A nanobody against a Pseudomonas AraC/XylS-type protein

The target, an HTH araC/xylS-type domain-containing protein from Pseudomonas syringae group genomosp. 3: MTRDGYRDKGIVRAIEWLKLHYDEPLHVAQLAQLSGMASSTLHHNFRKLTGTSPVQYQKSLRLQAARSLMLTERVDVNTAALRVGYESVAQFGREYARRFGAPPSRDIRYARETGGRRD

The starting nanobody, numbered sequentially rather than by an antibody scheme: EVQLVESGGGLVQPGGSLRLSCAASDYTSIPPIMGWYRQAPGKGREFVAAIRDNGIAIYADSVKGRFTISRDNSKNTVYLQMNSLRAEDTAVYYCAAIRSYSPGWSYWGQGTQVTVSS

The two are predicted to dock like this:
């Protein structure tokens, strides 16, 4: 087993943990411990493998999950934001629009009219 | 089956305060999210506030700075402290809860009337 293969397993564990816990506050020290790395090493290797930071990775998971809740389960914007871990609906709306190109209400209306092609 | 029982509604003058309570009965686990909606006559149900089991809360813009949501997980009770009440806050206030593994609001109370009138 190569040294890179060992480090990749640690980052895979971090990614799997994030996929299950994205709605919780992120504690980088705990994520680093799960990965078998120091925090600075975690950031470096996570970015190397995924192209982004753990915080930004979590944000992407949250926004994608919120869109699914609103589109498929017809959850209102406020509930979706809280469900995925946002503390501010205003912040949720801004980050959502940056990710999907439109505010939540407009994006969901457009996606329903066009069958959800925007992703 | 979880039942939600609201209390604390009533008639109050503008600028006054009320505290709503909602107790969840018959629960084996803490609902991850509890919240409040309101419905004025002839209008749709409007989001007011919601709170997670870890205390993180969100508010409608119309109530920010005036209303505070809180919960006591040991009693499975959610509270809404309403200060600086205005005539436009007049509505039936409904408690709601999301159960684990549910995408949306699983349970609704019967509502408690809040009337703000001079």
């Amino acid at each position: 087993m190569t040294r890179d293969g060992y480090r990749d397993k640690g980052i895979v564990r971090a990614i799997e943990w994030l996929k299950l816990h994205y709605d919780e506050p992120l504690h980088v020290a705990q994520l680093a411990q799960l990965s078998g790395m120091a925090s600075s090493t975690l950031h470096h290797n996570f970015r190397k493998l995924t192209g982004t930071s753990p915080v930004q990775y979590q944000k992407s998971l949250r926004l994608q999950a919120a869109r699914s809740l609103m589109l498929t389960e017809r959850v209102d914007v406020n509930t979706a934001a809280l469900r995925v871990g946002y503390e501010s609906v205003a912040q949720f709306g801004r980050e959502y629009a940056r990710r999907f190109g439109a505010p939540p209400s407009r994006d969901i209306r457009y996606a329903r009219e066009t069958g959800g092609r925007r992703d | 089956e979880v039942q939600l029982v609201e209390s604390g509604g009533g008639l109050v003058q503008p600028g006054g305060s009320l505290r709503l309570s909602c107790a969840a009965s018959d629960y084996t686990s803490i609902p991850p999210i509890m919240g409040w909606y309101r419905q004025a006559p002839g209008k749709g149900r409007e989001f007011v506030a919601a709170i997670r089991d870890n205390g993180i809360a969100i508010y409608a813009d119309s109530v920010k700075g005036r209303f505070t949501i809180s919960r006591d997980n040991s009693k499975n009770t959610v509270y809404l402290q309403m200060n600086s009440l205005r005539a436009e806050d007049t509505a039936v206030y409904y408690c709601a809860a999301i159960r684990s593994y549910s995408p949306g609001w699983s349970y609704w109370g019967q509502g408690t009337q809040v009337t703000v009138s001079s």

The site spans target residues L69 to V89, plus D23. E73, N78, T79, L82, R83 and V89 lie in helices, while D23, V75, D76, G85 and E87 lie in loops. All structures and binding effects here are computed, so they are presumably reasonable guesses, but none is measured. Each candidate is compared with the template, the best design so far, and substitutions are always in the binder.

What does R52S do? In CDR2, R52 forms a salt bridge with target D23, hydrogen bonds to the backbone of target L82 and R83, and packs against L82. Result: Predicted affinity falls sharply, and no reliable pose emerges. Serine is probably too short to reach these partners, and it has no charge to offer D23.

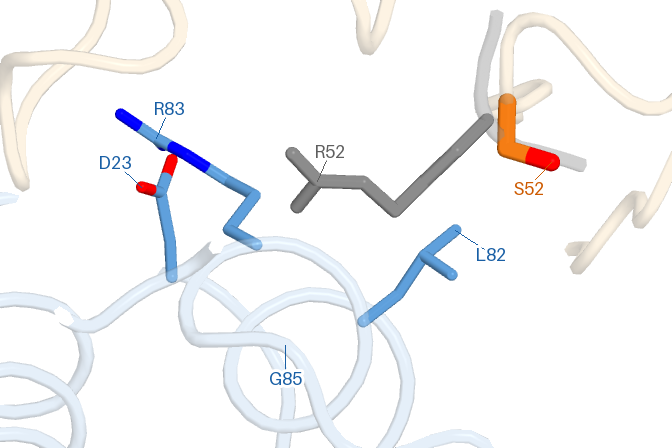
R52S, with the old side chain in gray, the new one in orange, and target D23, L82, R83 and G85 in blue. Here and below, any dashes link polar atoms that lie close in one sampled model; the text follows the consensus of the predictions, so the two can differ.

How do A50K and S102E fare together? A50 in CDR2 grazes target L82, and the backbone of S102 in CDR3 hydrogen bonds to target R83. Result: The pair is expected to hurt badly, leaving no dependable pose. Lysine may crowd the space beside L82, but either substitution could be responsible.

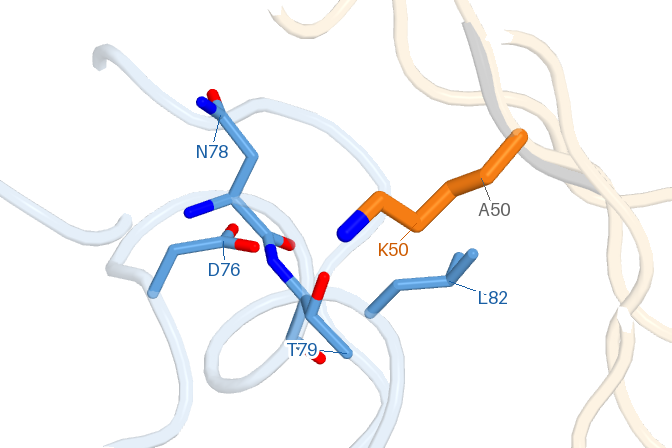
A50K laid onto the template's pose, near target D76, N78, T79 and L82.

What about R52I? This replaces the arginine that links target D23, L82 and R83. Result: Computed binding drops steeply, and the complex cannot be placed with confidence. Isoleucine could pack against a leucine, but its side chain makes no hydrogen bonds or salt bridges, which suggests that packing alone is insufficient here.

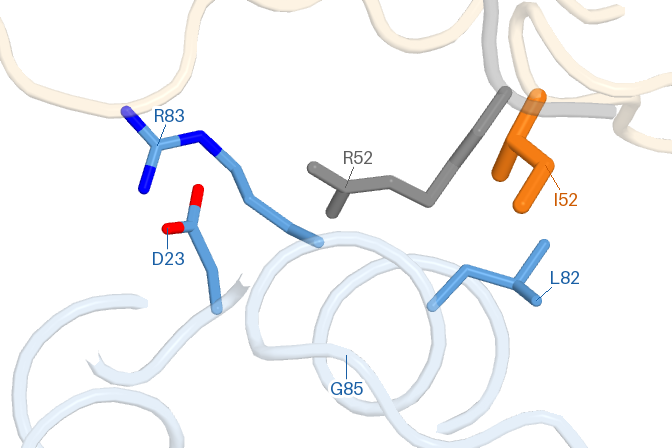
R52I beside target D23, L82, R83 and G85.

What happens with I56F? I56 in CDR2 rests against target L82 and E87. Result: The candidate is predicted to bind much worse and finds no convincing pose. Both residues are hydrophobic, so the trouble may be the broad, rigid shape of the ring.

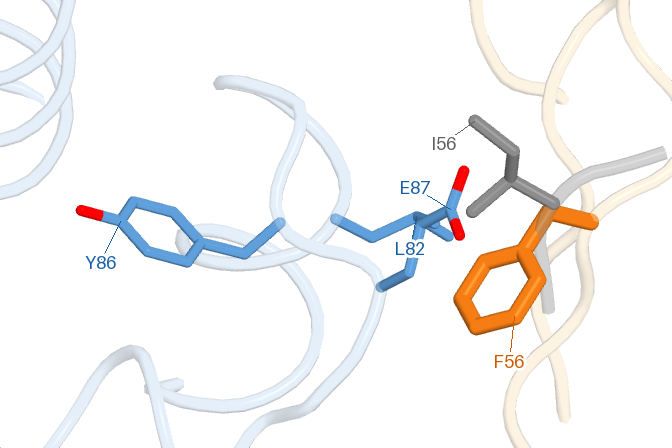
I56F beside target L82, Y86 and E87.

How does I58Y with S102N compare? I58 in CDR2 nestles among target N78, L82, E87 and V89, while the S102 backbone bonds to target R83. Result: The predicted effect is strongly negative, with no trustworthy pose. Tyrosine may be too large for this hollow, though its effect cannot be separated from the asparagine's.

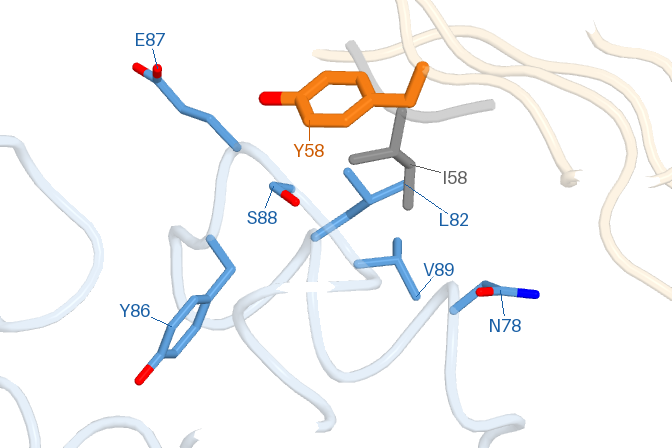
I58Y among target N78, L82, E87 and V89.

What does Y101N do? Y101 in CDR3 has no lasting contact with the target. Result: Predicted affinity is essentially unchanged, and the template stays. Asparagine makes no steady contact either, so this side chain seems to matter little to the interface.

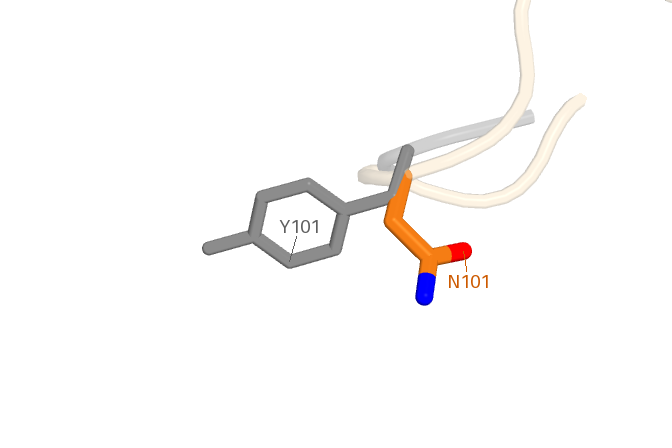
Y101N, with no target residue close enough to draw.

And G104N? G104 in CDR3 only brushes target V75 and R83. Result: Computed binding goes up, and this candidate becomes the template. N104 hydrogen bonds to the backbone of target E73 and packs against V75. Its short amide apparently reaches a polar partner while filling space that glycine leaves empty.

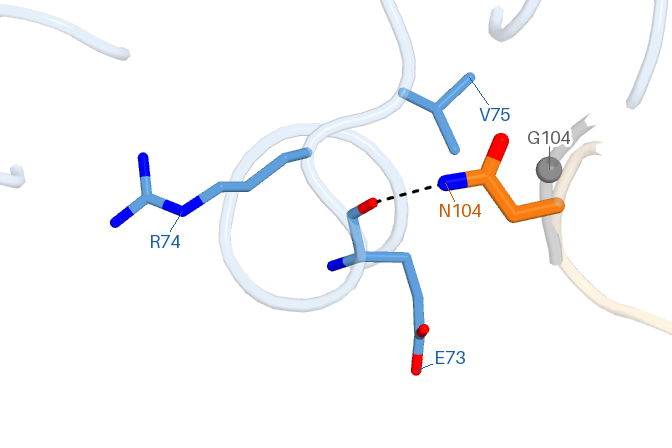
G104N beside target E73, R74 and V75.

How do P31I and I56M fare together? P31 in CDR1 has no steady target contact, and I56 in this template leans on target E87. Result: The pair is expected to help, and both join N104 in the template. I31 makes no steady contact, while M56 lies against target L82, G85 and E87. Elsewhere, binder I58 gains target E87 but loses N78, binder I33 leaves target L82, and binder W105 gains a hydrogen bond to target T79. Flexible methionine may follow this surface well, but replacing proline could also alter CDR1, so neither substitution gets sole credit.

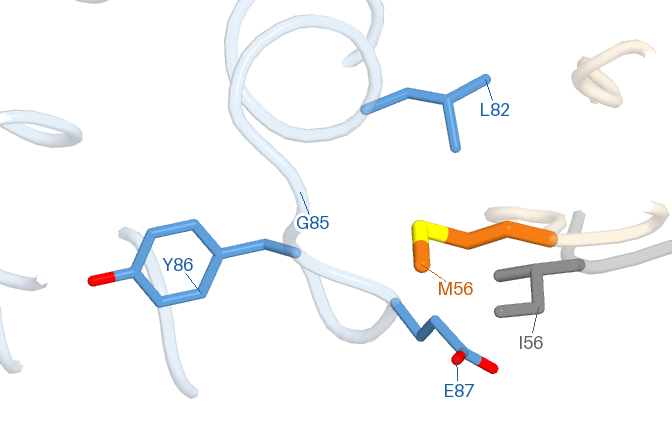
I56M beside target L82, G85, Y86 and E87.

What happens with S102L? In the present template, S102 makes only a glancing contact with target R83. Result: Predicted affinity falls, so serine stays. The L102 backbone does hydrogen bond to R83, and the contacts therefore do not explain the decline.

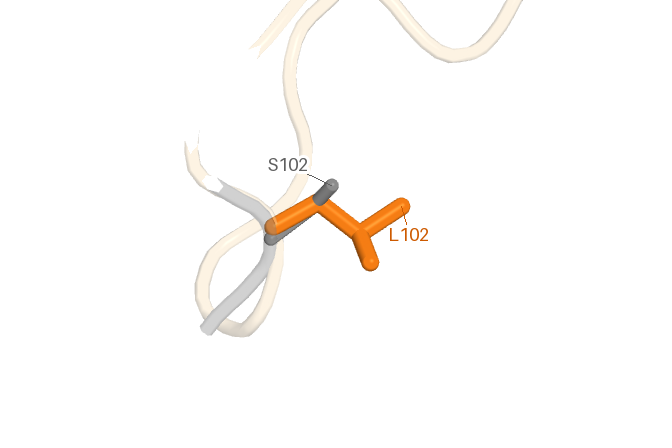
S102L, with no target residue near enough to show.

What about S102V? The same serine, just brushing target R83, becomes a small, branched hydrophobic residue. Result: The predicted effect is negative and large. Valine grazes R83 much as serine does. Taken with leucine, this hints that the loop prefers a small polar residue here, perhaps for its own shape or exposure to water.

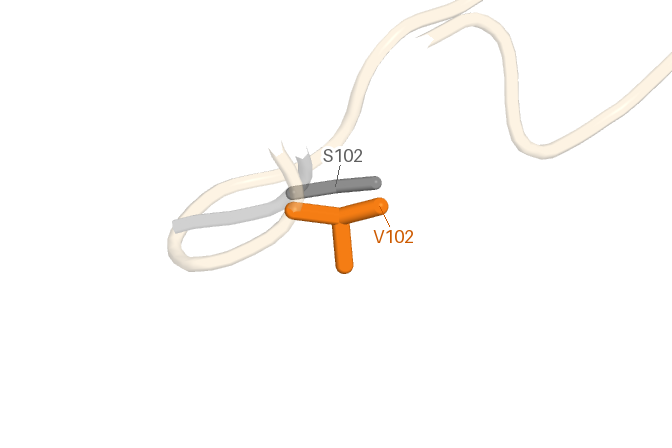
S102V, with the old binder laid onto the new pose and no target residue in drawing range.

What does I98V do? I98 in CDR3 lightly touches target T79 and R83. Result: Computed binding goes down sharply. V98 has no steady target contact. Binder Y37 loses a hydrogen bond to target T79, and binder R52 loses those to the backbone of target D23 and L82, although binder I33, F47 and I58 gain packing. Removing one methyl group seems to shift the interface at the expense of its polar contacts.

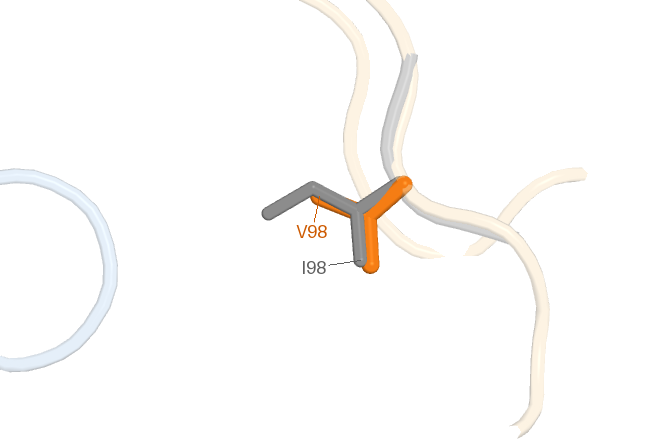
I98V, with the old binder laid onto the new pose and no target residue close enough to draw.

How does R52F with N104K compare? R52 pairs with target D23 and bonds to the backbone of target D23, L82 and R83. N104 bonds to the backbone of target E73 and touches V75. Result: This candidate is predicted to bind far worse, and its pose is unresolved. Losing arginine could suffice, judging by the earlier substitutions, so little can be concluded about lysine.

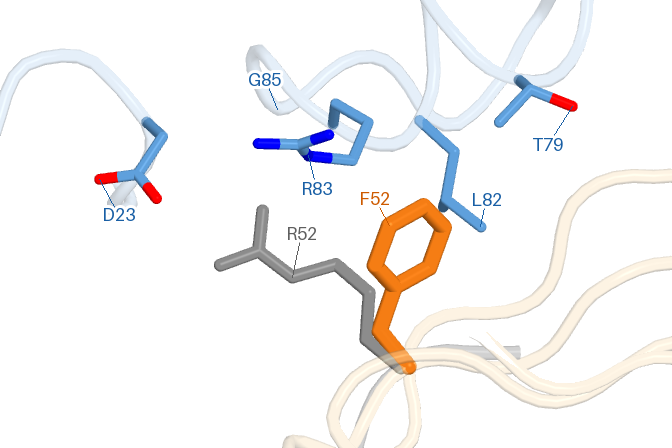
R52F laid onto the template's pose, near target D23, L82 and R83.

What about R52L with A57L? R52 holds target D23, L82 and R83, while A57 in CDR2 skims target L82 and E87. Result: Predicted affinity plunges, and no credible pose remains. Leucine cannot reproduce arginine's polar bonds, a likely cause that leaves the effect of A57L unknown.

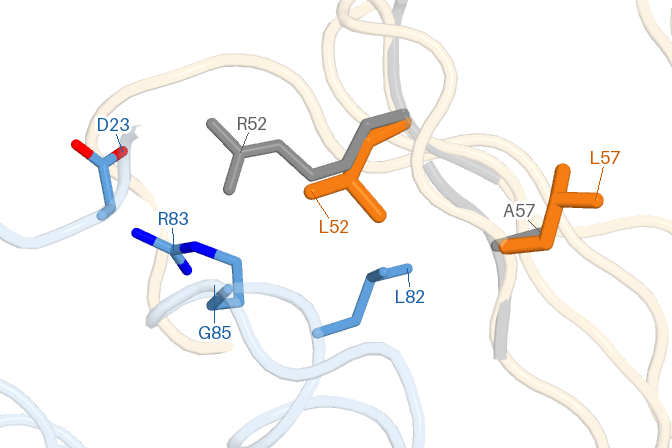
R52L and A57L laid onto the template's pose, near target D23, L82, R83 and G85.

What happens with N104L? N104 hydrogen bonds to the target's E73 backbone and rests on V75. Result: The substitution is expected to hurt greatly, and no reliable pose is found. Leucine is close to asparagine in size but lacks the amide. Since glycine allows a pose, the problem may be hydrophobic bulk against a polar backbone as well as the missing bond.

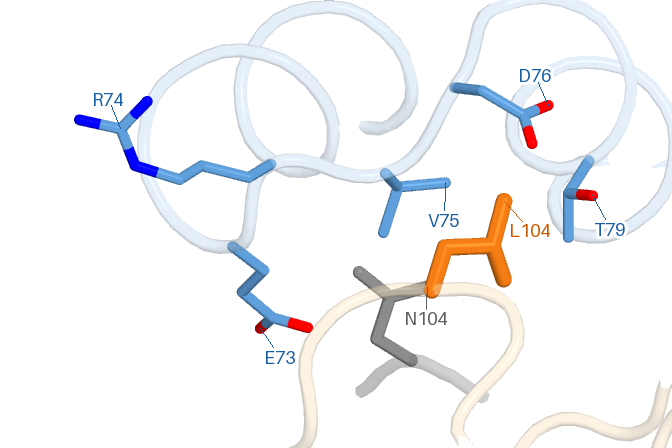
N104L beside target E73, R74, V75 and D76.

What does I51T do? I51 in CDR2 has only marginal contact with target L82. Result: Computed binding falls a long way. T51 still grazes L82, but the hydrogen bonds from binder Y37 to target T79 and from binder R52 to the target's L82 backbone disappear, and binder M56 leaves target E87. Binder I33 and I58 gain some packing. Isoleucine may support CDR2 from within, holding its neighbors in position.

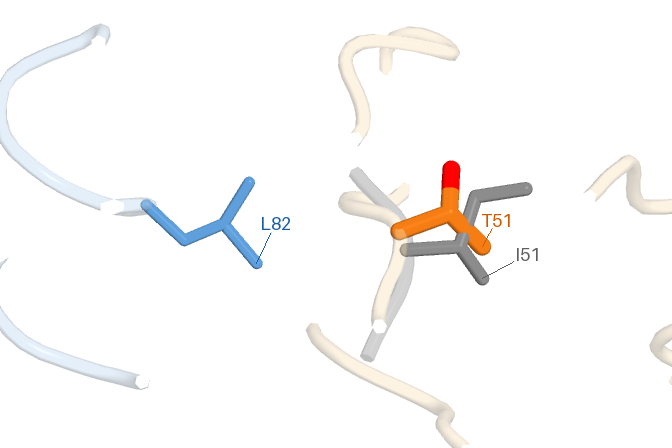
I51T near target L82.

And Y59H? Y59 in CDR2 brushes target N78 and V89. Result: The predicted effect is positive, and H59 is carried into the template. Histidine makes no steady target contact, but neighboring I58 now also packs against target A81. The benefit may be indirect, with the smaller ring letting I58 settle more closely.

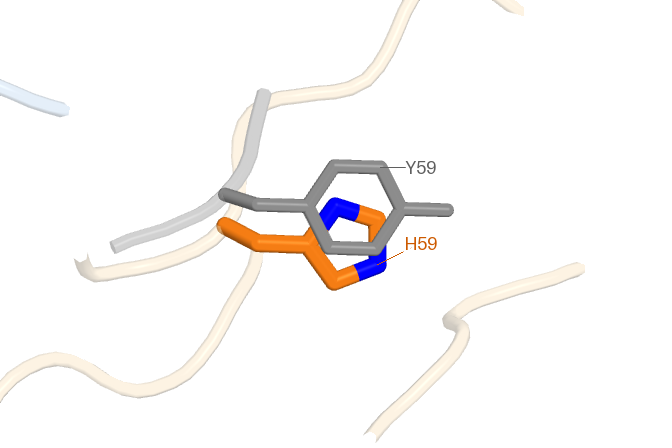
Y59H, with no target residue close enough to show.

How do S102G and N104D fare together? In this template, the S102 backbone bonds to target R83, while N104 bonds to the target's E73 backbone and packs on V75. Result: Predicted affinity drops heavily. G102 merely grazes E73, and D104 keeps V75 but loses the hydrogen bond. Between them, binder P103 loses its contacts with E73 and R83. Aspartate normally cannot donate a hydrogen bond to a backbone carbonyl, and glycine may loosen the loop, so both could contribute.

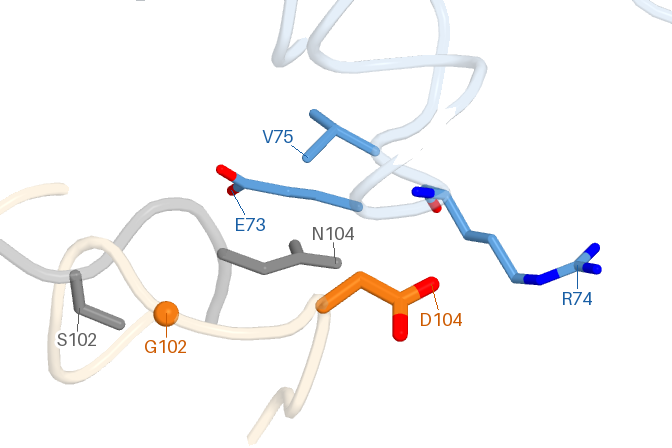
N104D and S102G, with target E73, R74 and V75.

What about P103S with N104G? P103 in CDR3 packs against target E73 and bonds through its backbone to target R83, while N104 engages target E73 and V75. Result: The candidate is predicted to bind much worse. S103 keeps the backbone bond but not the packing, and G104 only skims V75. The backbone of binder Y101 bonds to R83 in place of S102's, and binder Y37 loses its bond to target T79. Giving up asparagine probably costs something, and losing proline's rigidity may add to it.

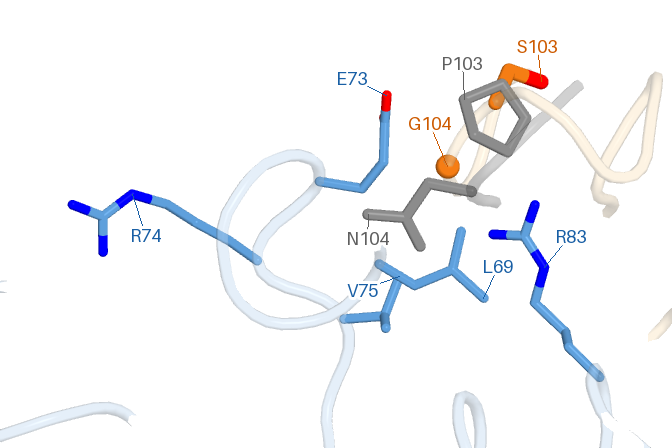
P103S and N104G near target L69, E73, V75 and R83.

What does M56N do? M56 now lies against target G85 and E87. Result: Computed binding goes down steeply. N56 still touches E87 but no longer packs on G85. Alongside the phenylalanine outcome, this suggests a preference for a nonpolar, nonaromatic side chain.

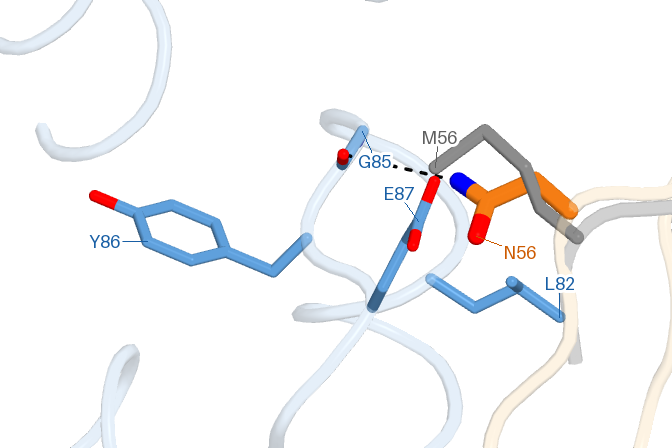
M56N beside target L82, G85, Y86 and E87.

The best design overall carries P31I, I56M, Y59H and G104N. It is predicted to bind far better than the start, though its modelled interface is only moderately certain.

Its sequence: EVQLVESGGGLVQPGGSLRLSCAASDYTSIIPIMGWYRQAPGKGREFVAAIRDNGMAIHADSVKGRFTISRDNSKNTVYLQMNSLRAEDTAVYYCAAIRSYSPNWSYWGQGTQVTVSS

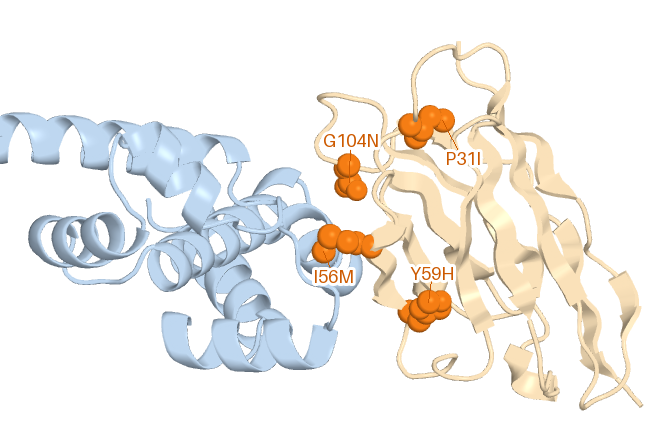
The final complex, with the target in pale blue, the binder in pale orange, and the side chains that differ from the start as orange spheres.

For this target, the predictions favor arginine at binder position 52, joining target D23 to the backbone of L82 and R83. Beside it they favor aliphatic packing, with binder M56 over target G85 and E87, and binder I58 among target N78, A81, L82, E87 and V89. In CDR3 they favor S102 and P103, whose backbones bond to target R83, followed by a neutral amide at 104 for target E73 and V75. Binder Y37 adds hydrogen bonds to target D76 and T79, while binder I33, F47 and W105 pack on target R83, N78 and T79, respectively, though none of these binder residues is varied.

The predictions also favor keeping binder I51 and I98 despite their faint contacts, and histidine over tyrosine at 59, while 101 tolerates asparagine. They argue against replacing R52, placing phenylalanine or asparagine at 56, and putting branched hydrophobic side chains at 102 or 104.